User: The target is transcription elongation factor 1 homolog from Microsporidia.

Target sequence: MGRKKVRRAKIKKPRTILPLEKRFACPKCNQDSVVQCKVIKHQSKGYAICTVCQAQFRCEANNLTNPIDIYSEWIDECNK

Starting nanobody: QVQLVETGGGLVQAGGSLRLSCVASGGTDSIISVGWFRQAPGKERDFVAGINWSDGSTYYQDSVKGRFTISRDNAKNTVYLQMNSLKPEDTAVYYCKANYIDYYSGGEFAPVWGRGTLVTVSS

Folding the sequences together gives this model.
Amino acid sequence: MGRKKVRRAKIKKPRTILPLEKRFACPKCNQDSVVQCKVIKHQSKGYAICTVCQAQFRCEANNLTNPIDIYSEWIDECNK
Amino acid sequence: QVQLVETGGGLVQAGGSLRLSCVASGGTDSIISVGWFRQAPGKERDFVAGINWSDGSTYYQDSVKGRFTISRDNAKNTVYLQMNSLKPEDTAVYYCKANYIDYYSGGEFAPVWGRGTLVTVSS
Repeated sequence: MGRKKVRRAKIKKPRTILPLEKRFACPKCNQDSVVQCKVIKHQSKGYAICTVCQAQFRCEANNLTNPIDIYSEWIDECNK
Repeated sequence: QVQLVETGGGLVQAGGSLRLSCVASGGTDSIISVGWFRQAPGKERDFVAGINWSDGSTYYQDSVKGRFTISRDNAKNTVYLQMNSLKPEDTAVYYCKANYIDYYSGGEFAPVWGRGTLVTVSS
């Protein structure tokens, strides 16, 4: 029988916060898979943050904006 | 909301060591990153070291690599900065900063700063 009940509580995986194809490399510290992006649609804003060096980016967003779009804008800003 | 308290600062001779502590409380399940910053008199607040709250990945400013170590005690919601081989240039107020997900604001990333602890390294 075993424990067929899935126990998400037993797994404190970093990937639960970040097990998404949406994790990106940080343009400031160059570490892979450390950037999280969020769209907050009711505020029309996008946010990105590096979870290790804490570099941040903010931009305008709309109902069609995805996390990758925010990251792309951050990369573009860094290359100016 | 998340609150941070730093301790462990003080006066130390060059070449010495100090360990700073940053204790997090209030909503700590929502923290995603913690780091140390420092501000010397007349200068901007500069990044020193950071740690990912979930997986423990770390990053260091070049000037402190090999001398400083950031670490986390999972059981105590505490982040440490072990500072070895201290130099007069390391003199600054050291601040702990966390970023967390603010569920009251719809999930924005929100920062919180501690009040700082002074480290003075005499030559």

Model: Every structure here is modeled, and every verdict on binding is a prediction drawn from those models.

User: Numbering each chain sequentially, the first trial changes nanobody serine 54 to glycine and phenylalanine 109 to aspartate. Ser54 rests against target Ile17, and Phe109 against target Gln36, Lys38, Tyr47, Ala48 and Ile49. What happens?

Model: Predicted affinity falls sharply, and no reliable pose emerges. A small, charged aspartate probably cannot replace a ring on that largely nonpolar patch, though the mutations are not separated.

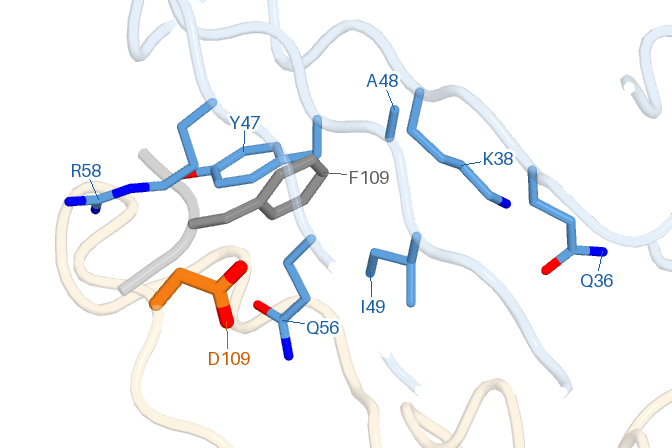
Phenylalanine 109 to aspartate near target Lys38, Tyr47 and Ile49, with the old side chain gray, the new orange and target residues blue. In every panel, a dashed line is a polar contact in that particular model; the text counts only contacts that most of the models share.

User: What about tryptophan 53 to arginine with phenylalanine 109 to tyrosine? Trp53 has no consistent target contact.

Model: This outperforms the start in silico and becomes the current lead. Tyr109 keeps the ring's contacts, Arg53 grazes target Thr16 and Ile17, and nanobody Asp29 and Ile32 engage that loop, while some contacts elsewhere disappear. The added loop contacts may explain the gain, but neither mutation can be credited alone.

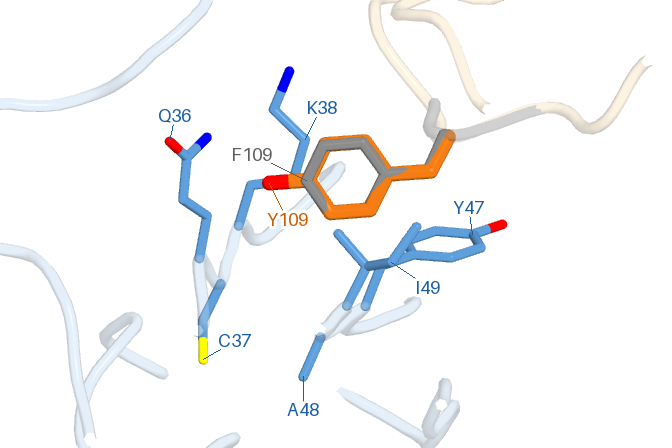
Phenylalanine 109 to tyrosine beside target Gln36, Lys38, Tyr47 and Ile49.

User: Next come serine 33 to threonine and asparagine 52 to serine. Ser33 touches target Thr51 and Gln54, and Asn52 touches target Val52.

Model: The pair ranks far worse, with no dependable pose. Serine may be too short to replace Asn52, or threonine may crowd its neighbors.

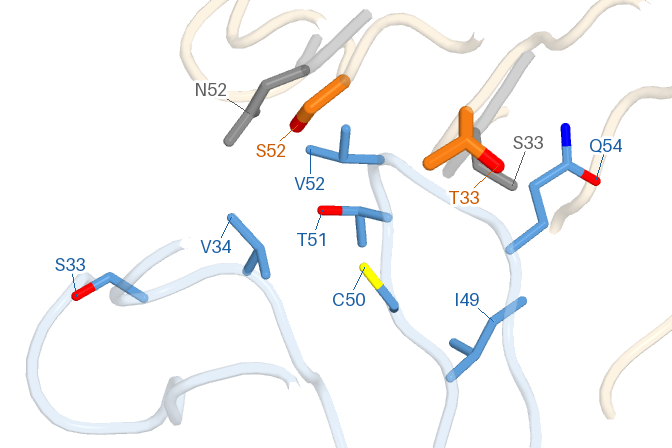
Serine 33 to threonine and asparagine 52 to serine, overlaid on the earlier pose near target Thr51, Val52 and Gln54.

User: And serine 57 to proline with tyrosine 103 to proline? Ser57 skims target Gln31 and Val52, and Tyr103 skims target Pro14 and Thr16.

Model: It underperforms badly in silico, and its placement is uncertain. Proline restricts the backbone and lacks an amide hydrogen, so either loop could be distorted.

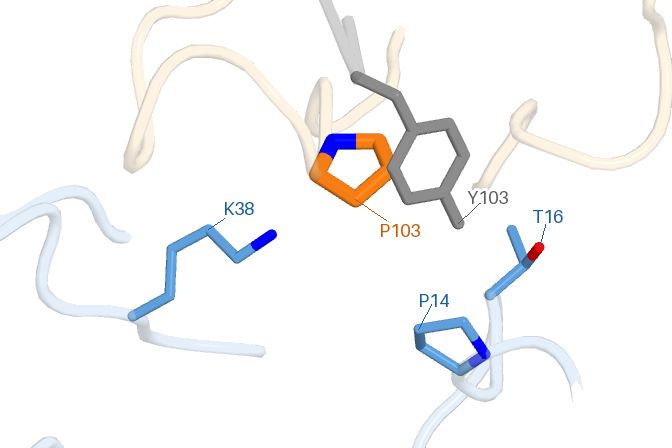
Tyrosine 103 to proline, overlaid on the earlier pose near target Pro14, Thr16 and Lys38.

User: Suppose we revert arginine 53 to tryptophan and change serine 105 to glycine. Arg53 grazes target Thr16 and Ile17, and Ser105 grazes target His42 and Gln43.

Model: Predicted affinity falls steeply. Trp53 again finds no lasting partner, Gly105 only brushes target Gln43, and nanobody Ile32 trades target Ile49 for Thr51. These modest changes do not explain so large a drop.

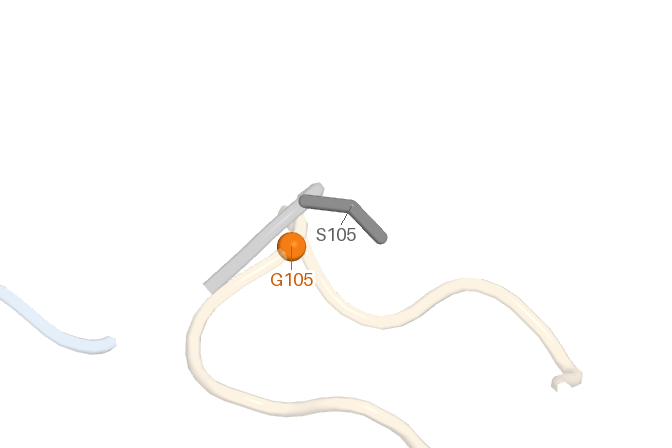
Serine 105 to glycine, with no target residue near enough to draw.

User: How about serine 30 to aspartate with serine 33 to threonine? Ser30 just reaches target Thr16, while Ser33 meets target Thr51 and Gln54.

Model: Predicted affinity is essentially unchanged, so the current lead stays. Asp30 forms a salt bridge with target Lys13, and Thr33 hydrogen-bonds to target Thr51's backbone. Losses may offset this, including nanobody Glu108's bond to target Gln43. Since Thr33 is tolerated, Ser52 looks the likelier problem earlier.

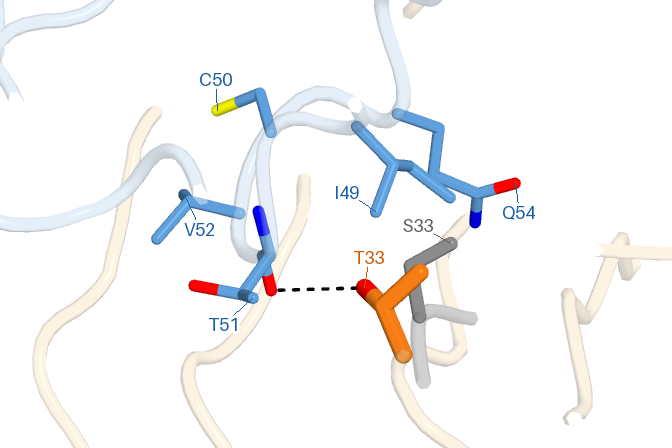
Serine 33 to threonine beside target Thr51 and Gln54.

User: Now take aspartate 29 to serine and isoleucine 32 to threonine. Asp29 has a backbone hydrogen bond with target Thr16, and Ile32 nestles against target Thr16, Ile17 and Ile49.

Model: The variant ranks much worse and has no trustworthy pose. Smaller, polar threonine plausibly weakens the hydrophobic contact with both target isoleucines.

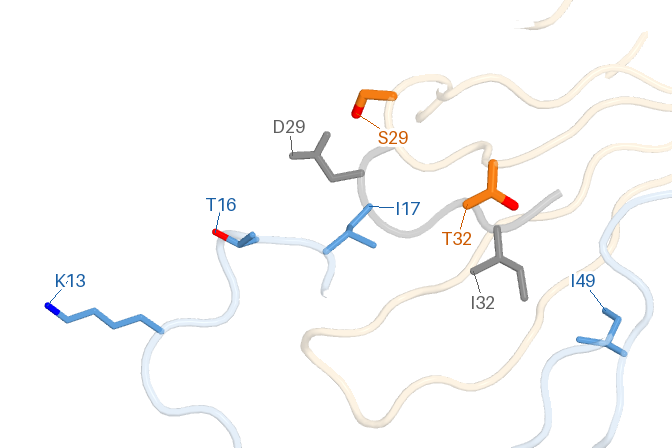
Isoleucine 32 to threonine and aspartate 29 to serine near target Thr16, Ile17 and Ile49.

User: What of serine 30 to asparagine and tyrosine 109 to valine? Ser30 brushes target Thr16, and Tyr109 covers the patch around target Tyr47.

Model: Predicted affinity falls a long way, with no settled pose. Valine is hydrophobic but probably too small to span that patch.

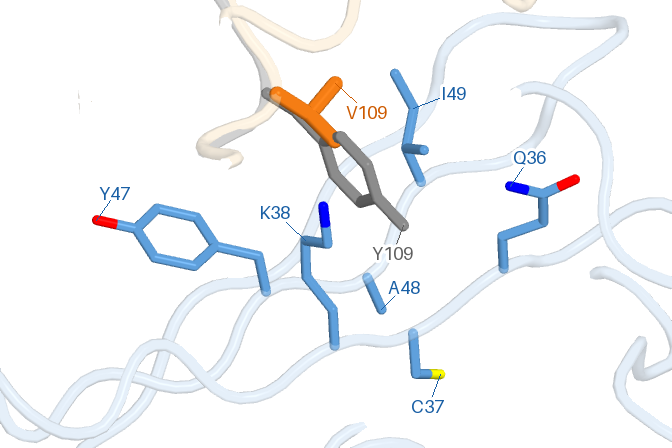
Tyrosine 109 to valine, overlaid on the earlier pose near target Lys38, Tyr47 and Ile49.

User: Then isoleucine 101 to leucine and glycine 106 to arginine? Ile101 leans on target Thr16, and Gly106 skirts target Ile40 and His42.

Model: They underperform heavily in silico, leaving the pose unresolved. The loop may need glycine's flexibility, although leucine's different branching could also matter.

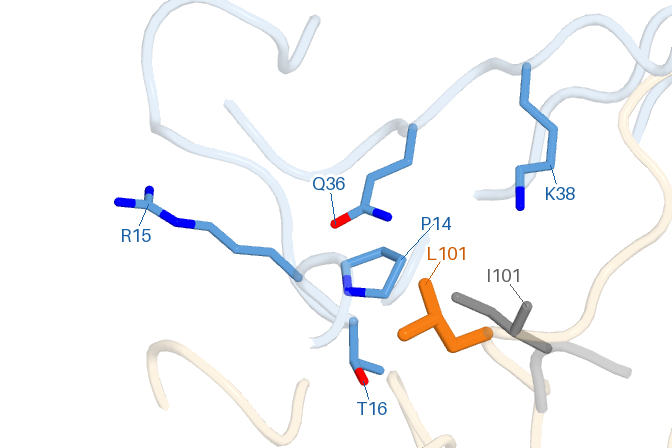
Isoleucine 101 to leucine, overlaid on the earlier pose near target Thr16 and Lys38.

User: Consider serine 33 to alanine and tyrosine 59 to glutamate. Ser33 contacts target Thr51 and Gln54, and Tyr59 lies against target Cys29 and Cys53.

Model: This ranks far worse, without a credible pose. Glutamate likely suits the cysteine surface poorly, and alanine removes a hydroxyl at the interface.

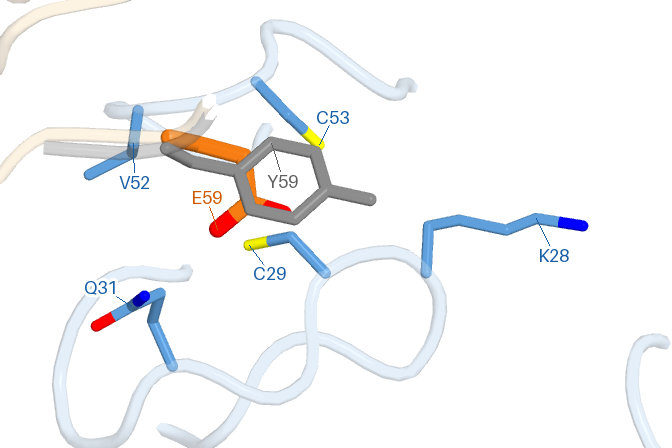
Tyrosine 59 to glutamate, overlaid on the earlier pose near target Cys29 and Cys53.

User: What if serine 33 to threonine accompanies asparagine 99 to tyrosine? Asn99 touches target Ile49 and hydrogen-bonds to target Gln54 and Gln56.

Model: Predicted affinity rises, making this the current lead. Thr33 again bonds to target Thr51's backbone, while Tyr99 gives up asparagine's hydrogen bonds and lies against target Ile49 and Gln54. Its broader surface may be what helps, since Thr33 brought no net gain alongside Asp30, but neither is tested alone.

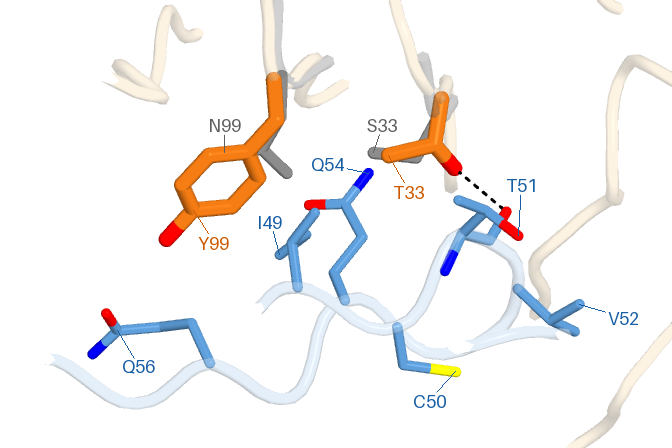
Serine 33 to threonine and asparagine 99 to tyrosine beside target Ile49, Thr51 and Gln54.

User: Next are glycine 35 to aspartate and serine 105 to alanine. Gly35 grazes target Gln54, and Ser105 now has a backbone hydrogen bond with target Gln43.

Model: The design underperforms severely in silico and cannot be placed reliably. Aspartate may force bulk and charge into a tight space.

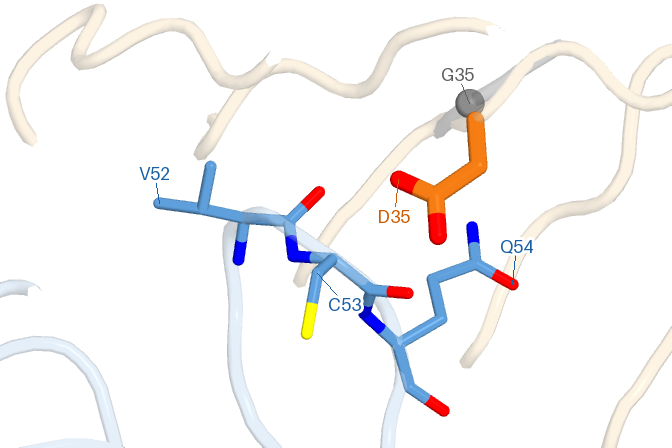
Glycine 35 to aspartate, overlaid on the earlier pose near target Cys53 and Gln54.

User: And tyrosine 99 to tryptophan with glycine 106 to leucine? Tyr99 sits on target Ile49 and Gln54, while Gly106 skims target Ile40, His42 and Gln43.

Model: Predicted affinity falls greatly, and no clear pose remains. Tryptophan may be too bulky, or the loop may again miss its glycine.

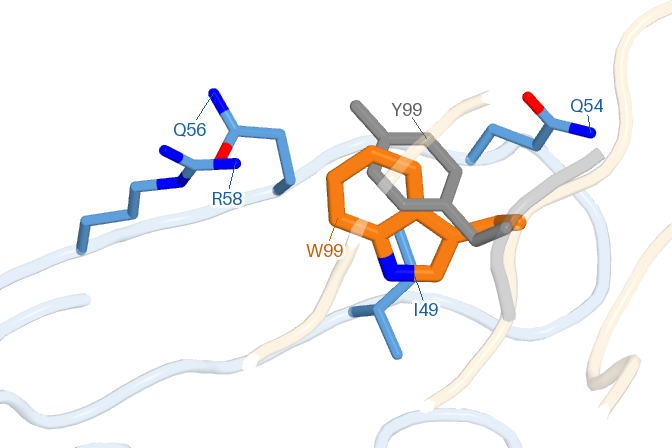
Tyrosine 99 to tryptophan, overlaid on the earlier pose near target Ile49, Gln54 and Gln56.

User: How do tyrosine 99 to threonine and glycine 107 to tryptophan fare? Gly107 makes a backbone hydrogen bond with target Lys38.

Model: They rank much worse. Trp107 keeps that bond, and Thr99 touches target Ile49 and hydrogen-bonds to target Gln54. However, the pose shifts, and nanobody Asp29 and Ile32 lose contacts. Added bulk or the missing ring could cause that displacement.

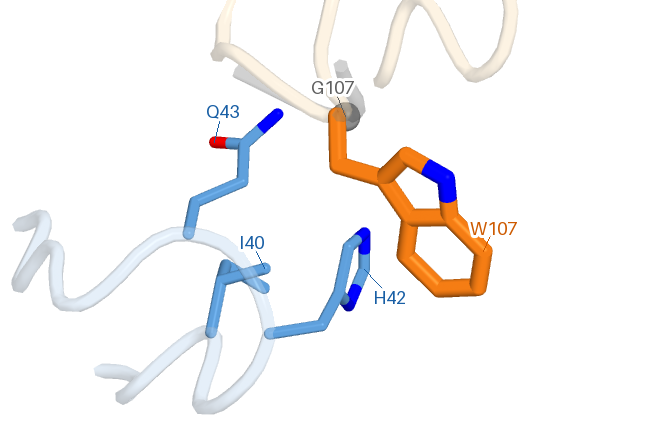
Glycine 107 to tryptophan near target Ile40, His42 and Gln43, with the old nanobody overlaid on the new pose.

User: Take glycine 106 to proline and tyrosine 109 to phenylalanine. Gly106 skirts the region around target His42. Tyr109 now also hydrogen-bonds to target Gln36, touches target Cys37 and has a backbone hydrogen bond with target Arg58.

Model: Predicted affinity falls sharply. Phe109 keeps most of the packing but loses those additions, Pro106 only grazes target Lys38, and nanobody Asp29 and Ile32 lose contacts. The missing hydroxyl and a stiffer loop are both plausible causes.

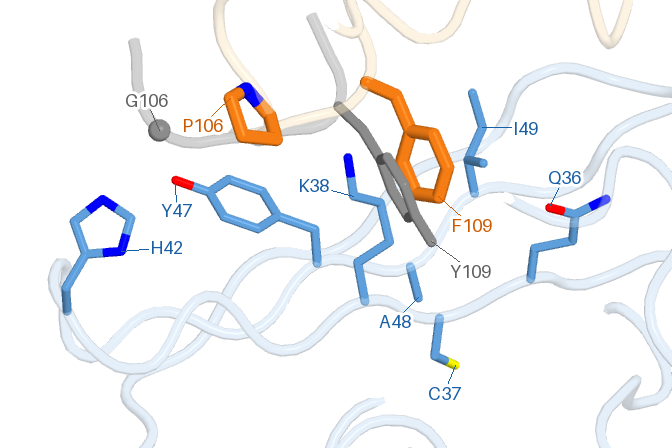
Tyrosine 109 to phenylalanine and glycine 106 to proline near target Gln36, Lys38 and Tyr47.

User: What about isoleucine 31 to serine and tyrosine 99 to lysine? Ile31 brushes target Thr16, and Tyr99 covers target Ile49 and Gln54.

Model: The pair underperforms badly in silico, with no convincing pose. Flexible, charged lysine probably replaces the ring poorly, though Ile31 might also support its own loop.

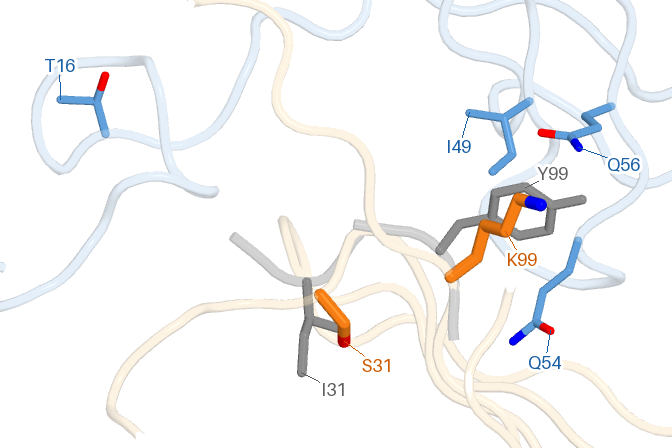
Tyrosine 99 to lysine and isoleucine 31 to serine near target Thr16, Ile49 and Gln54.

User: And asparagine 52 to phenylalanine with tyrosine 59 to tryptophan? Asn52 hydrogen-bonds to target Thr51, and Tyr59 contacts target Cys29, Val52 and Cys53.

Model: It ranks far worse, and the pose is indeterminate. Phenylalanine lacks asparagine's polar amide, and either larger side chain could overcrowd the site.

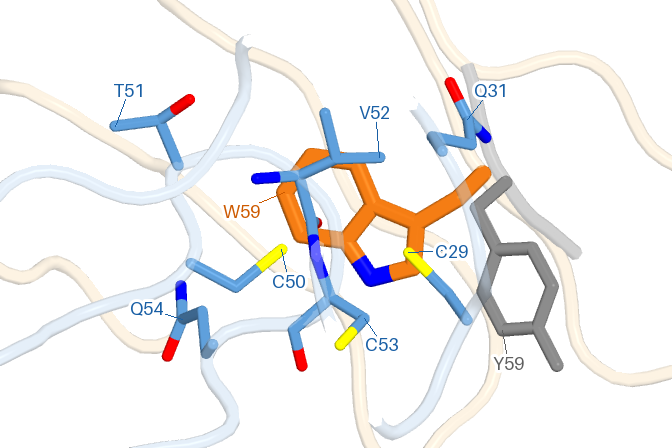
Tyrosine 59 to tryptophan, overlaid on the earlier pose near target Cys29, Val52 and Cys53.

User: Suppose we combine serine 30 to aspartate with serine 54 to glycine. Ser30 grazes target Thr16, and Ser54 rests against target Ile17.

Model: This outperforms the current lead in silico and replaces it. Asp30 forms its salt bridge with target Lys13. Gly54 only brushes target Ile17, which nanobody Ile32 now contacts, and nanobody Tyr99 reaches target Gln56. Charge pairing and extra room may work together. The result also points toward Asp109 as the first trial's problem.

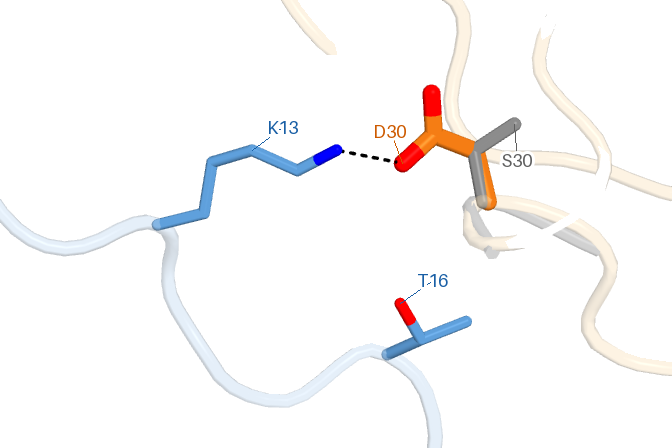
Serine 30 to aspartate beside target Lys13 and Thr16.

User: What about glycine 50 to asparagine and threonine 58 to valine? Gly50 skims target Val52, and Thr58 has a backbone hydrogen bond with target Gln31.

Model: Predicted affinity falls steeply, without a reliable pose. Valine resembles threonine in shape, so crowding by asparagine seems the likelier cause.

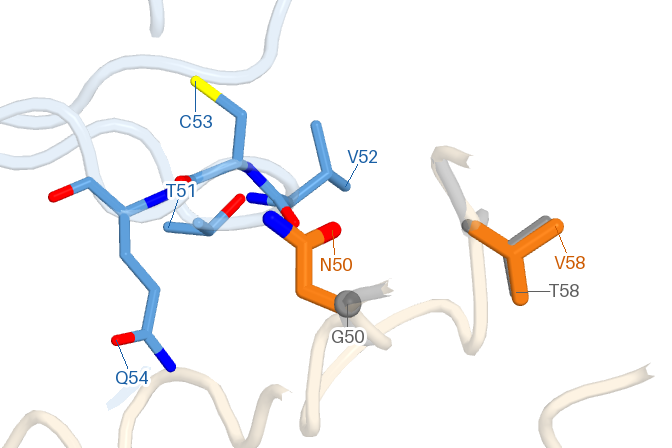
Glycine 50 to asparagine and threonine 58 to valine, overlaid on the earlier pose near target Val52 and Cys53.

User: Which design comes out best, and what does this target want?

Model: The current lead, carrying Asp30, Thr33, Arg53, Gly54, Tyr99 and Tyr109, ranks far better than the start and has a confidently predicted interface.

Final nanobody: QVQLVETGGGLVQAGGSLRLSCVASGGTDDIITVGWFRQAPGKERDFVAGINRGDGSTYYQDSVKGRFTISRDNAKNTVYLQMNSLKPEDTAVYYCKAYYIDYYSGGEYAPVWGRGTLVTVSS

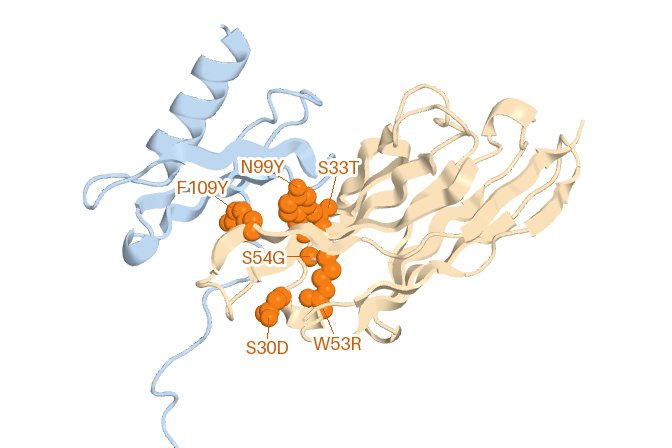
The final complex, with the target pale blue, the nanobody pale orange and side chains differing from the start as orange spheres.

The predictions favor nanobody tyrosines at 109 on the target's Gln36, Lys38 and Tyr47 patch, at 99 over target Ile49 and Gln54, and at 59 against target Cys29 and Cys53. Hydrophobic nanobody Ile32 suits target Ile17 and Ile49, while small, polar Thr33 and Asn52 hydrogen-bond to target Thr51. Nanobody aspartates at 30 and 55 pair with target Lys13 and Arg23.

The predictions disfavor putting charged, small or bulkier residues in place of those tyrosines, adding loop prolines, or replacing nanobody glycines 35, 50, 106 and 107. Because mutations come in pairs, each single-position preference remains an inference.